# Fitting a nanobody to human putative prolyl-tRNA synthetase associated domain-containing protein 1

The starting design is a 118-residue nanobody directed at human putative prolyl-tRNA synthetase associated domain-containing protein 1. All structures and binding outcomes described here are computed predictions, not measurements.

Target: MAGAELGAALEQRLGALAIHTEVVEHPEVFTVEEMMPHIQHLKGAHSKNLFLKDKKKKNYWLVTVLHDRQINLNELAKQLGVGSGNLRFADETAMLEKLKVGQGCATPLALFCDGGDVKFVLDSAFLEGGHEKVYFHPMTNAATMGLSPEDFLTFVKMTGHDPIILNFD

Starting design: EVQLVESGGGLVQPGRSLTLSCAASGFTVSSSYMGWYRQAPGKQRELVAAIYKSRLYYADSVKGRFTISRDNAKNSIYLQMNSLRPEDTALYYCARSRGSAFDDDRVWGQGTQVTVSS

Structure prediction before any mutation:
Amino acid sequence: MAGAELGAALEQRLGALAIHTEVVEHPEVFTVEEMMPHIQHLKGAHSKNLFLKDKKKKNYWLVTVLHDRQINLNELAKQLGVGSGNLRFADETAMLEKLKVGQGCATPLALFCDGGDVKFVLDSAFLEGGHEKVYFHPMTNAATMGLSPEDFLTFVKMTGHDPIILNFD
Amino acid sequence: EVQLVESGGGLVQPGRSLTLSCAASGFTVSSSYMGWYRQAPGKQRELVAAIYKSRLYYADSVKGRFTISRDNAKNSIYLQMNSLRPEDTALYYCARSRGSAFDDDRVWGQGTQVTVSS
Repeated sequence: MAGAELGAALEQRLGALAIHTEVVEHPEVFTVEEMMPHIQHLKGAHSKNLFLKDKKKKNYWLVTVLHDRQINLNELAKQLGVGSGNLRFADETAMLEKLKVGQGCATPLALFCDGGDVKFVLDSAFLEGGHEKVYFHPMTNAATMGLSPEDFLTFVKMTGHDPIILNFD
Repeated sequence: EVQLVESGGGLVQPGRSLTLSCAASGFTVSSSYMGWYRQAPGKQRELVAAIYKSRLYYADSVKGRFTISRDNAKNSIYLQMNSLRPEDTALYYCARSRGSAFDDDRVWGQGTQVTVSS
């Protein structure tokens, strides 16, 4: 249901912004370990995406980090001003409601689907590493899309999201 | 309480076969991302095979030799390992993964040792 129509909507928005992309198709992947053999030859920064909720507030967070980061949710909560122990993974139902993508498909490219309930956190390495391309799933986990970091930020801001930039080193 | 208990490891000669079992409790394997991982001495843990709904994954190093399977009635997964090689020697773990990309919120078993040696 969501894949083809949402993929077309994504490409329409990117086209309206004159954003050039590179798309590589591959089998569905559900983990970084499954993904990397198909895409590790692509020069640039590869990502993983955590969709989280604040236990005490009706806030959702999308956190995009380099694919090989190890994330401690309690440390992240502290950096974001969320009380210790209050960040937890949101379930697939919440992700489908807010971002219109299912399990394995979490991506900042889905932020155009969010009506203002999702806060976006971005690993500073995507912007500071000198990468020509950054890579994300384009509404499906059967493909990976590359675009420049500058074009990526333009896209995110045009979705109405102002990213919180954090250092995960 | 979520638990995973691996069994079936042992010492075998190259070219032989072993079947590993992973019995799960506290959750349903049929709706979960379940994986077999291995860790050789001095190396990082690596994903060997995984099953999620009808979808199967195998690492390139084991394709054609290993088969993952699931028995929903026994709430268990298995790894059939054929044509074993010395480089398959490792501690093998079963894991259930959750989270946005199944890279997070993993529960691990204690592991079962597989040693392939003449």

Numbering runs sequentially along each chain and follows no antibody scheme.

The nanobody's CDR1 and CDR2 loops gather around target Phe30, in a loop, and Glu34, in the adjoining helix. Binder Tyr33 touches both and hydrogen-bonds to the glutamate. Binder Tyr52 and Arg55 also lean on the phenylalanine, while Tyr57 rests against the glutamate. Nearby, target Glu33 meets framework Leu47 and forms a salt bridge with binder Arg106. Other CDR3 residues reach target Phe51, Phe89, Gln103 and Gly104.

Each mutant is made from and compared with the working design, the best sequence so far.

## K53R

With K53R, predicted affinity falls. Neither lysine nor arginine holds a steady contact from this CDR2 position. Elsewhere, binder Ser100 trades a hydrogen bond to the target backbone at Phe51 for one at Phe30, but the contacts offer no clear explanation. The starting design is kept.

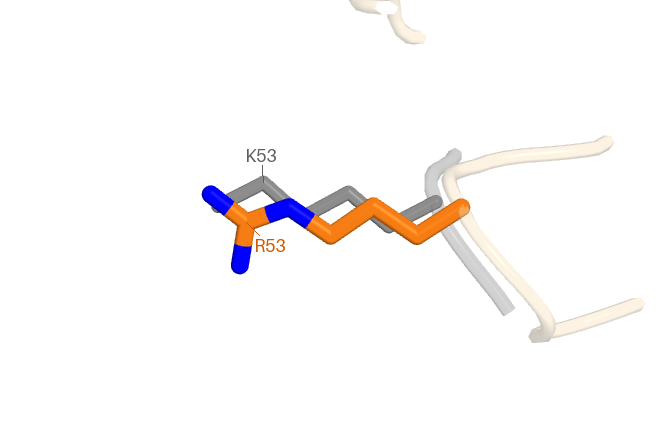
K53R, with the old side chain gray and the new one orange; target residues, otherwise blue, are too distant to be drawn. Dashes in these pictures mark polar contacts in a single prediction; the text counts only contacts that most of the models share.

## K53R, R55H, G99N and A101E

What these mutations produce is tighter predicted binding. The pose shifts, and binder Arg53 now forms a salt bridge with target Glu92. His55 hydrogen-bonds to target Glu34, replacing the old arginine's salt bridge. In CDR3, Asn99 lies against target Phe89, and Glu101 bonds to the backbone of target Asn49.

K53R was unfavorable alone, so its effect may depend on its neighbors, and no single mutation can take the credit. This mutant becomes the working design.

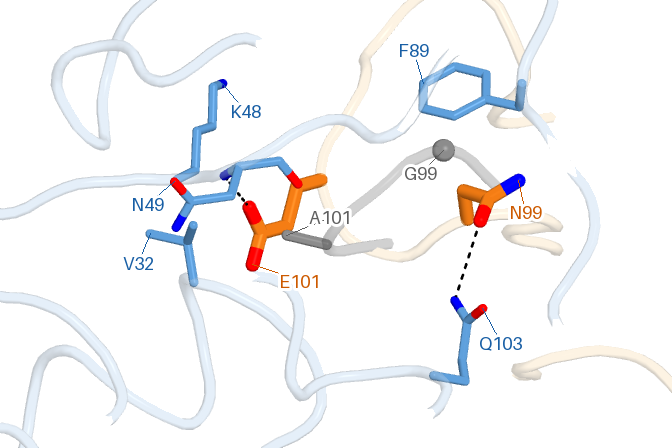
A101E and G99N, with the old binder laid onto the new pose, near target Lys48, Asn49, Phe89 and Gln103.

## Y33L, Y52I, S100H and E101D

This set seems to hurt predicted binding severely. No reliable pose emerges, and the mutant is discarded. Both binder tyrosines had lain against target Phe30, while Ser100 and Glu101 had bonded to the target backbone. Losing the aromatic rings is a plausible cause, though inseparable from the CDR3 changes.

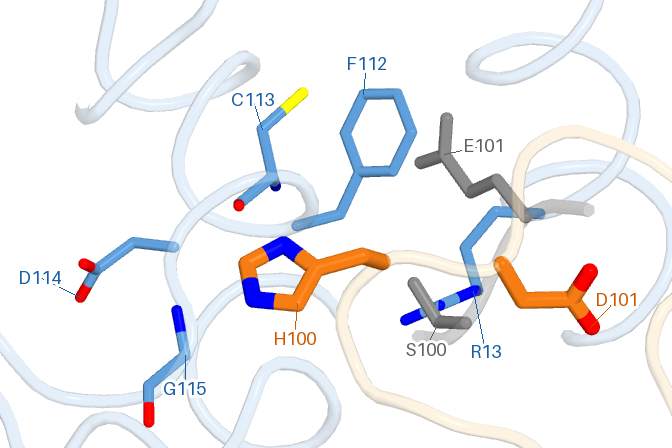
S100H and E101D, with the old binder laid onto the new pose, near target Arg13, Phe112 and Asp114.

## A50N

With A50N, modelled affinity falls sharply. Ala50, in CDR2, only grazes target Glu34, whereas asparagine presses against it and forms a hydrogen bond. Meanwhile, binder Tyr33 and His55 lose their packing against that glutamate, and Tyr52 leaves target Phe30. The larger side chain apparently crowds a well-fitted patch, and alanine stays.

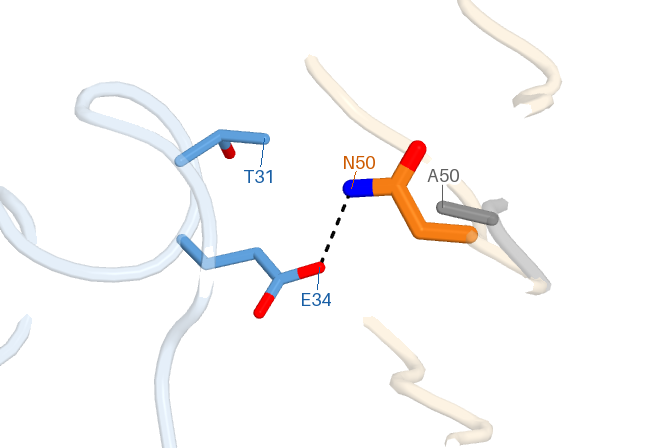
A50N beside target Thr31 and Glu34.

## F102Y

F102Y produces essentially unaltered predicted binding. In CDR3, phenylalanine lies against target Leu50 and Phe89. Tyrosine instead sits among target Thr31, Val32, Met35 and Lys48 and hydrogen-bonds to His137. The two placements seem to be an even trade, and the mutation is not adopted.

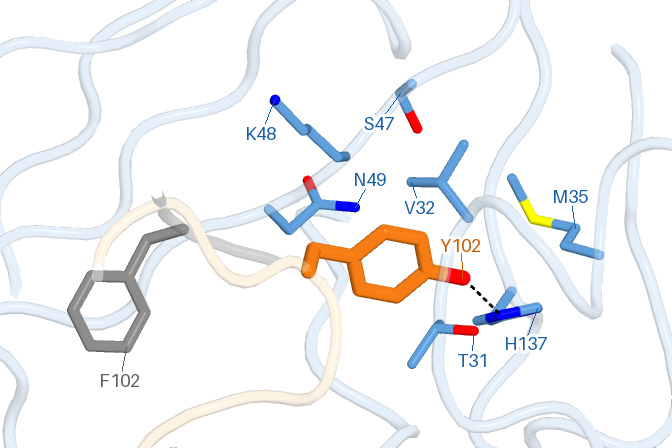
F102Y, with the old binder laid onto the new pose, near target Thr31, Val32, Met35, Lys48 and His137.

## S100P

S100P seems to help predicted binding. Serine touches target Phe30 and hydrogen-bonds to its backbone. Proline gives up that bond and fits against both target Phe30 and Gln103. Its compact nonpolar ring suits an aromatic neighbor and may also stiffen CDR3. Pro100 joins the working design.

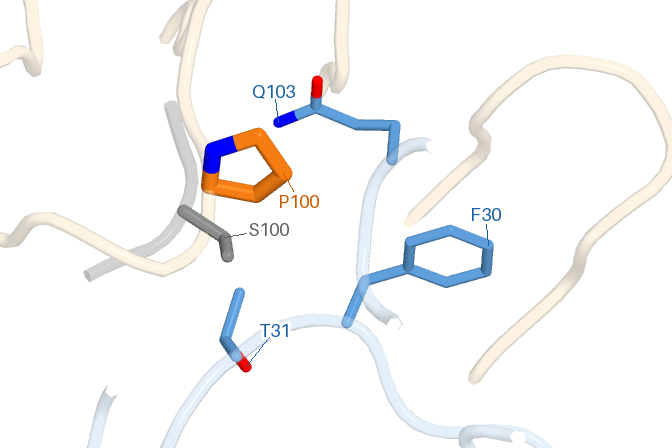
S100P beside target Phe30, Thr31 and Gln103.

## S54G, H55Y, L56I and E101S

With these mutations, computed affinity drops steeply. The binder has no dependable placement, and the set is dropped. Ser54 and Leu56 had no lasting contacts, but His55 had bonded to target Glu34, and Glu101 had come to rest on target Gly104. That makes the changes at 55 and 101 the likelier causes.

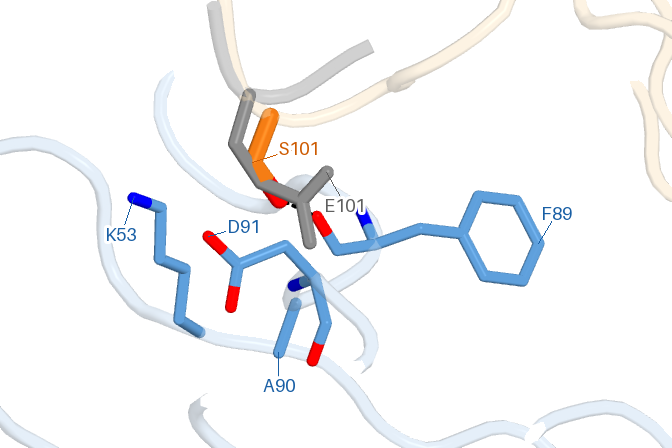
E101S, with the old binder laid onto the new pose, near target Lys53, Phe89, Ala90 and Asp91.

## S54D, L56I and F102G

What this combination produces is slightly tighter predicted binding. CDR2 positions 54 and 56 make no steady contact before or after. Phe102 had nestled against target Leu50, Ile71 and Phe89, while glycine merely brushes the last of these.

The contacts do not explain the gain, although they suggest that this ring is dispensable. All three mutations enter the working design.

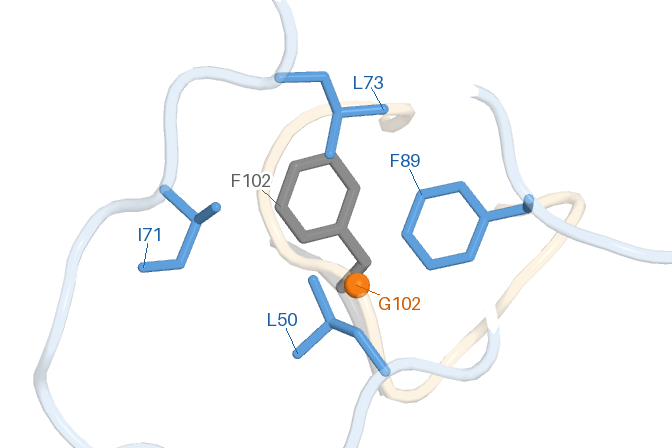
F102G beside target Leu50, Ile71, Leu73 and Phe89.

## Y33T, Y52S and E101L

These mutations seem to hurt modelled binding badly. The pose becomes uncertain, and none is kept. Threonine and serine retain hydroxyl groups but are probably too short to cover target Phe30 as the tyrosines do. Replacing binder Glu101, which lay against target Gly104, may add to the loss.

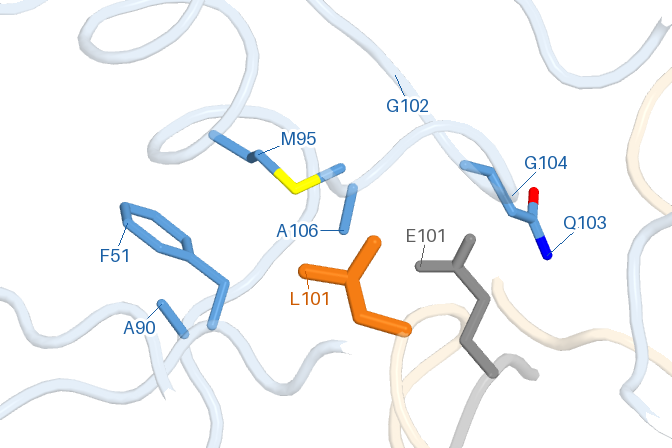
E101L, with the old binder laid onto the new pose, near target Phe51, Met95, Gln103 and Gly104.

## N99L

With N99L, predicted affinity falls. Asparagine rests on target Phe89, but in a shifted pose leucine takes up target Phe30 and Gln103. Binder Pro100 loses those same partners and moves to target Leu50, and Glu101 leaves target Gly104. Leucine appears to compete with proline for one site, so Asn99 stays.

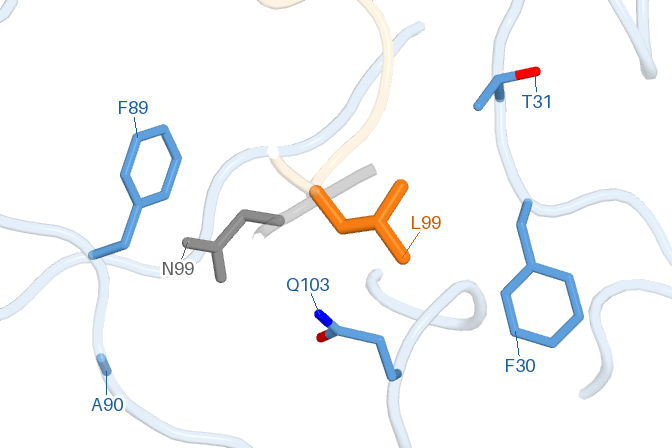
N99L among target Phe30, Thr31, Phe89 and Gln103.

## R53Y

What R53Y produces is weaker predicted binding. The salt bridge to target Glu92 disappears, and tyrosine finds no steady partner. New hydrogen bonds from CDR3 to target Cys105 and Gln70 do not make up the difference. The charge pair seems useful in this pose, and Arg53 is retained.

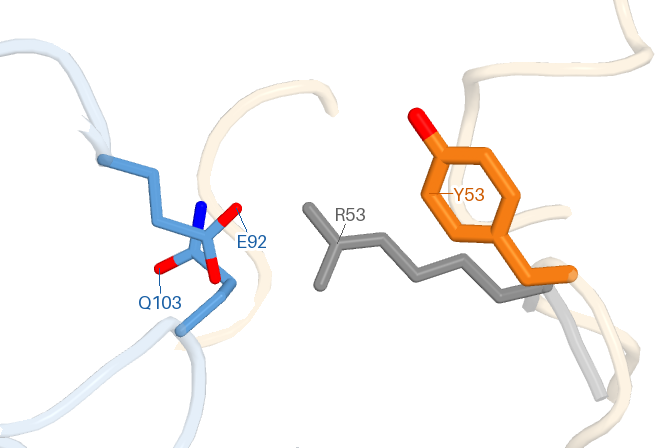
R53Y beside target Glu92 and Gln103.

## H55Y, N99G and E101D

This trio seems to hurt computed binding greatly. With no trustworthy pose, only the old contacts can be read: His55 on target Phe30 and Glu34, Asn99 on target Phe89, and Glu101 on target Gly104. Enlarging the first residue or trimming either of the others could spoil the fit. The working design stands.

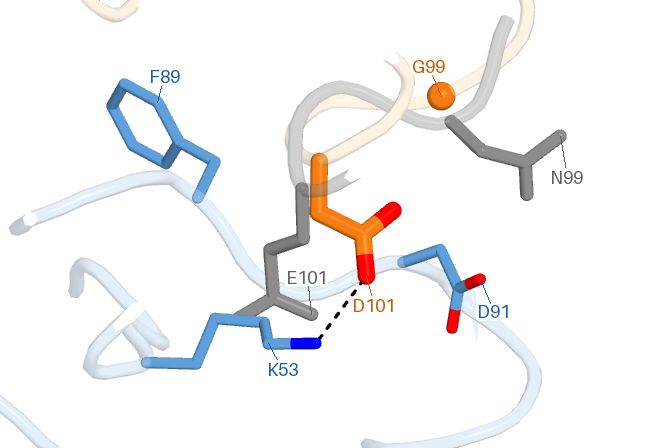
E101D and N99G, with the old binder laid onto the new pose, near target Lys53, Phe89 and Asp91.

## Y52L

With Y52L, expected affinity declines. Tyrosine spans target Phe30 and Gln103, whereas leucine reaches only the phenylalanine. Binder Arg53 picks up a hydrogen bond to the glutamine, apparently without compensating. The breadth of the aromatic ring seems to matter beyond hydrophobicity alone, and Tyr52 stays.

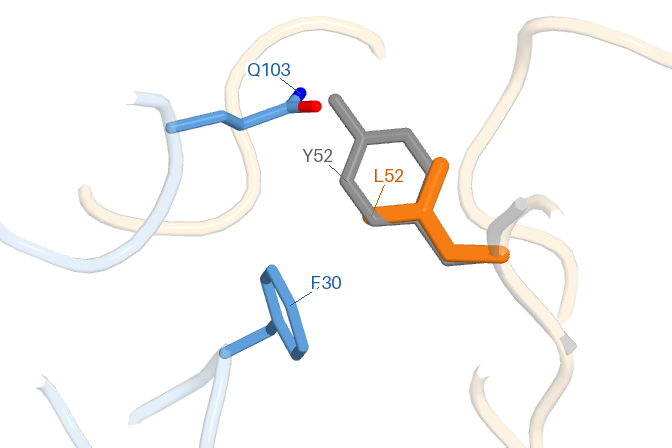
Y52L beside target Phe30 and Gln103.

## E101I

E101I probably produces weaker predicted binding. Glutamate lies against target Gly104, while isoleucine turns to target Lys48 and Phe89. A branched nonpolar side chain may draw this part of CDR3 away from a better position, though the result is uncertain. Glu101 is kept.

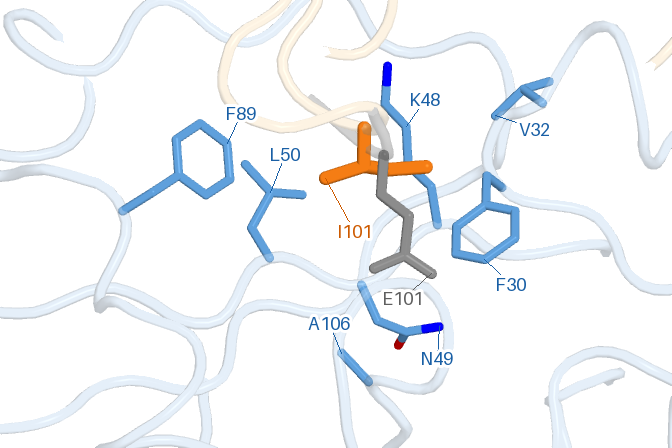
E101I among target Lys48, Asn49, Leu50 and Phe89.

## P100Y, D103E and D104M

These CDR3 mutations seem to hurt predicted binding. Tyr100 loses proline's contact with target Phe30 and reaches target Met95, Gly104, Ala106 and the Asn49 backbone. Glu103 preserves aspartate's salt bridge with target Lys48. Met104 settles against target Leu50, Ile71, Leu73 and Phe89, a patch that aspartate only skimmed.

The wider footprint brings no net benefit, perhaps because proline's fit is lost. The mutant is set aside.

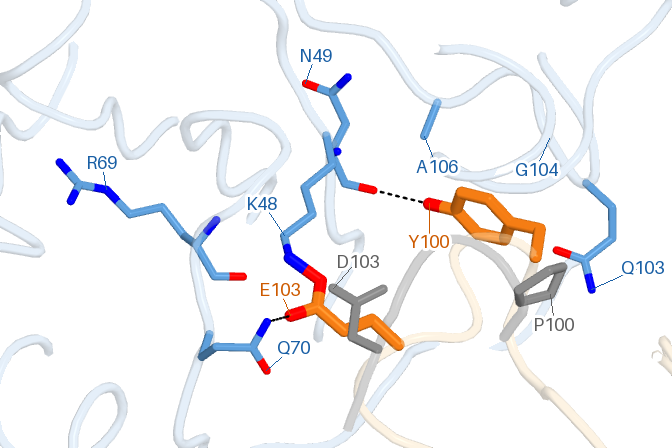
P100Y and D103E near target Lys48, Asn49, Gln70, Gln103 and Gly104.

## H55R, N99A, P100S and E101A

With this set, modelled affinity falls a long way. Arg55 pairs with target Glu28, abandoning histidine's hydrogen bond to target Glu34. The pose shifts: Ala99 bonds through its backbone to target Gln103, Ser100 moves to target Asn49, Met95 and Ala106, and Ala101 meets target Leu50 and Phe89. Either loop could be responsible, and nothing is carried forward.

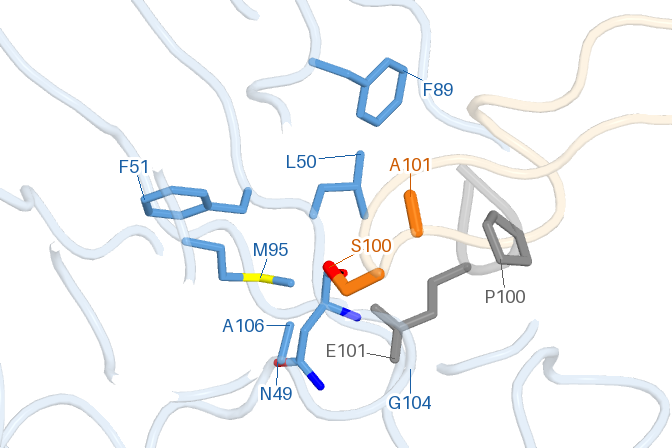
E101A and P100S near target Asn49, Leu50, Phe89, Met95 and Ala106.

## H55R, I56L and E101S

What these mutations produce is much weaker predicted binding. Arg55 again pairs with target Glu28 in place of Glu34, and binder position 56 remains without a steady partner. Ser101 exchanges glutamate's packing for hydrogen bonds to the target backbone at Phe30 and Gly104. Since positions 55 and 101 change together, their effects cannot be separated. The working design is unchanged.

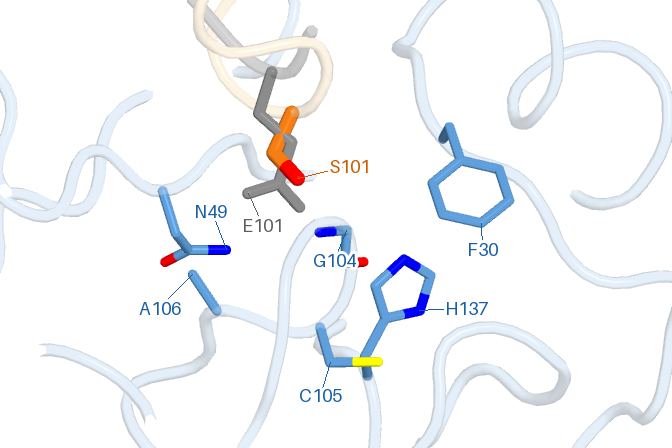
E101S among target Phe30, Asn49, Gly104 and Cys105.

## The final design

The best design carries K53R, S54D, R55H, L56I, G99N, S100P, A101E and F102G. It is predicted to bind far better than the starting design, and its interface is modelled with confidence.

Final design: EVQLVESGGGLVQPGRSLTLSCAASGFTVSSSYMGWYRQAPGKQRELVAAIYRDHIYYADSVKGRFTISRDNAKNSIYLQMNSLRPEDTALYYCARSRNPEGDDDRVWGQGTQVTVSS

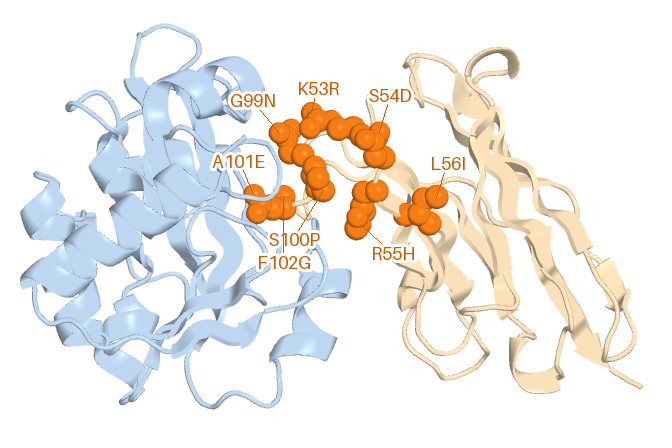
The whole final complex, with the target pale blue, the binder pale orange and the side chains that differ from the start as orange spheres.

## What the target wants from a binder

The predictions favor a close aromatic fit around target Phe30 and Glu34. Binder Tyr33 and His55 each combine ring packing with a hydrogen bond to the glutamate, Tyr57 flanks it, and Tyr52 spans target Phe30 and Gln103. A small residue at binder position 50 appears to leave room for this arrangement. Support for Tyr52 and Ala50 comes from single mutations, whereas Tyr33 and His55 change only alongside other residues and Tyr57 is untested.

In CDR3, the favored pattern is a small polar Asn99 on target Phe89, a compact Pro100 on target Phe30 and Gln103, and, less certainly, Glu101 against target Gly104. Complementary charges surround this core: binder Arg53, Asp103 and Arg106 pair with target Glu92, Lys48 and Glu33, respectively. Binder position 102 needs no large side chain.

The predictions argue against shrinking the central tyrosines, crowding position 50, removing the charge at 53 once it is paired, or adding bulky hydrophobic residues that redirect CDR3. New contacts tend not to pay when they displace those around target Phe30 and Glu34.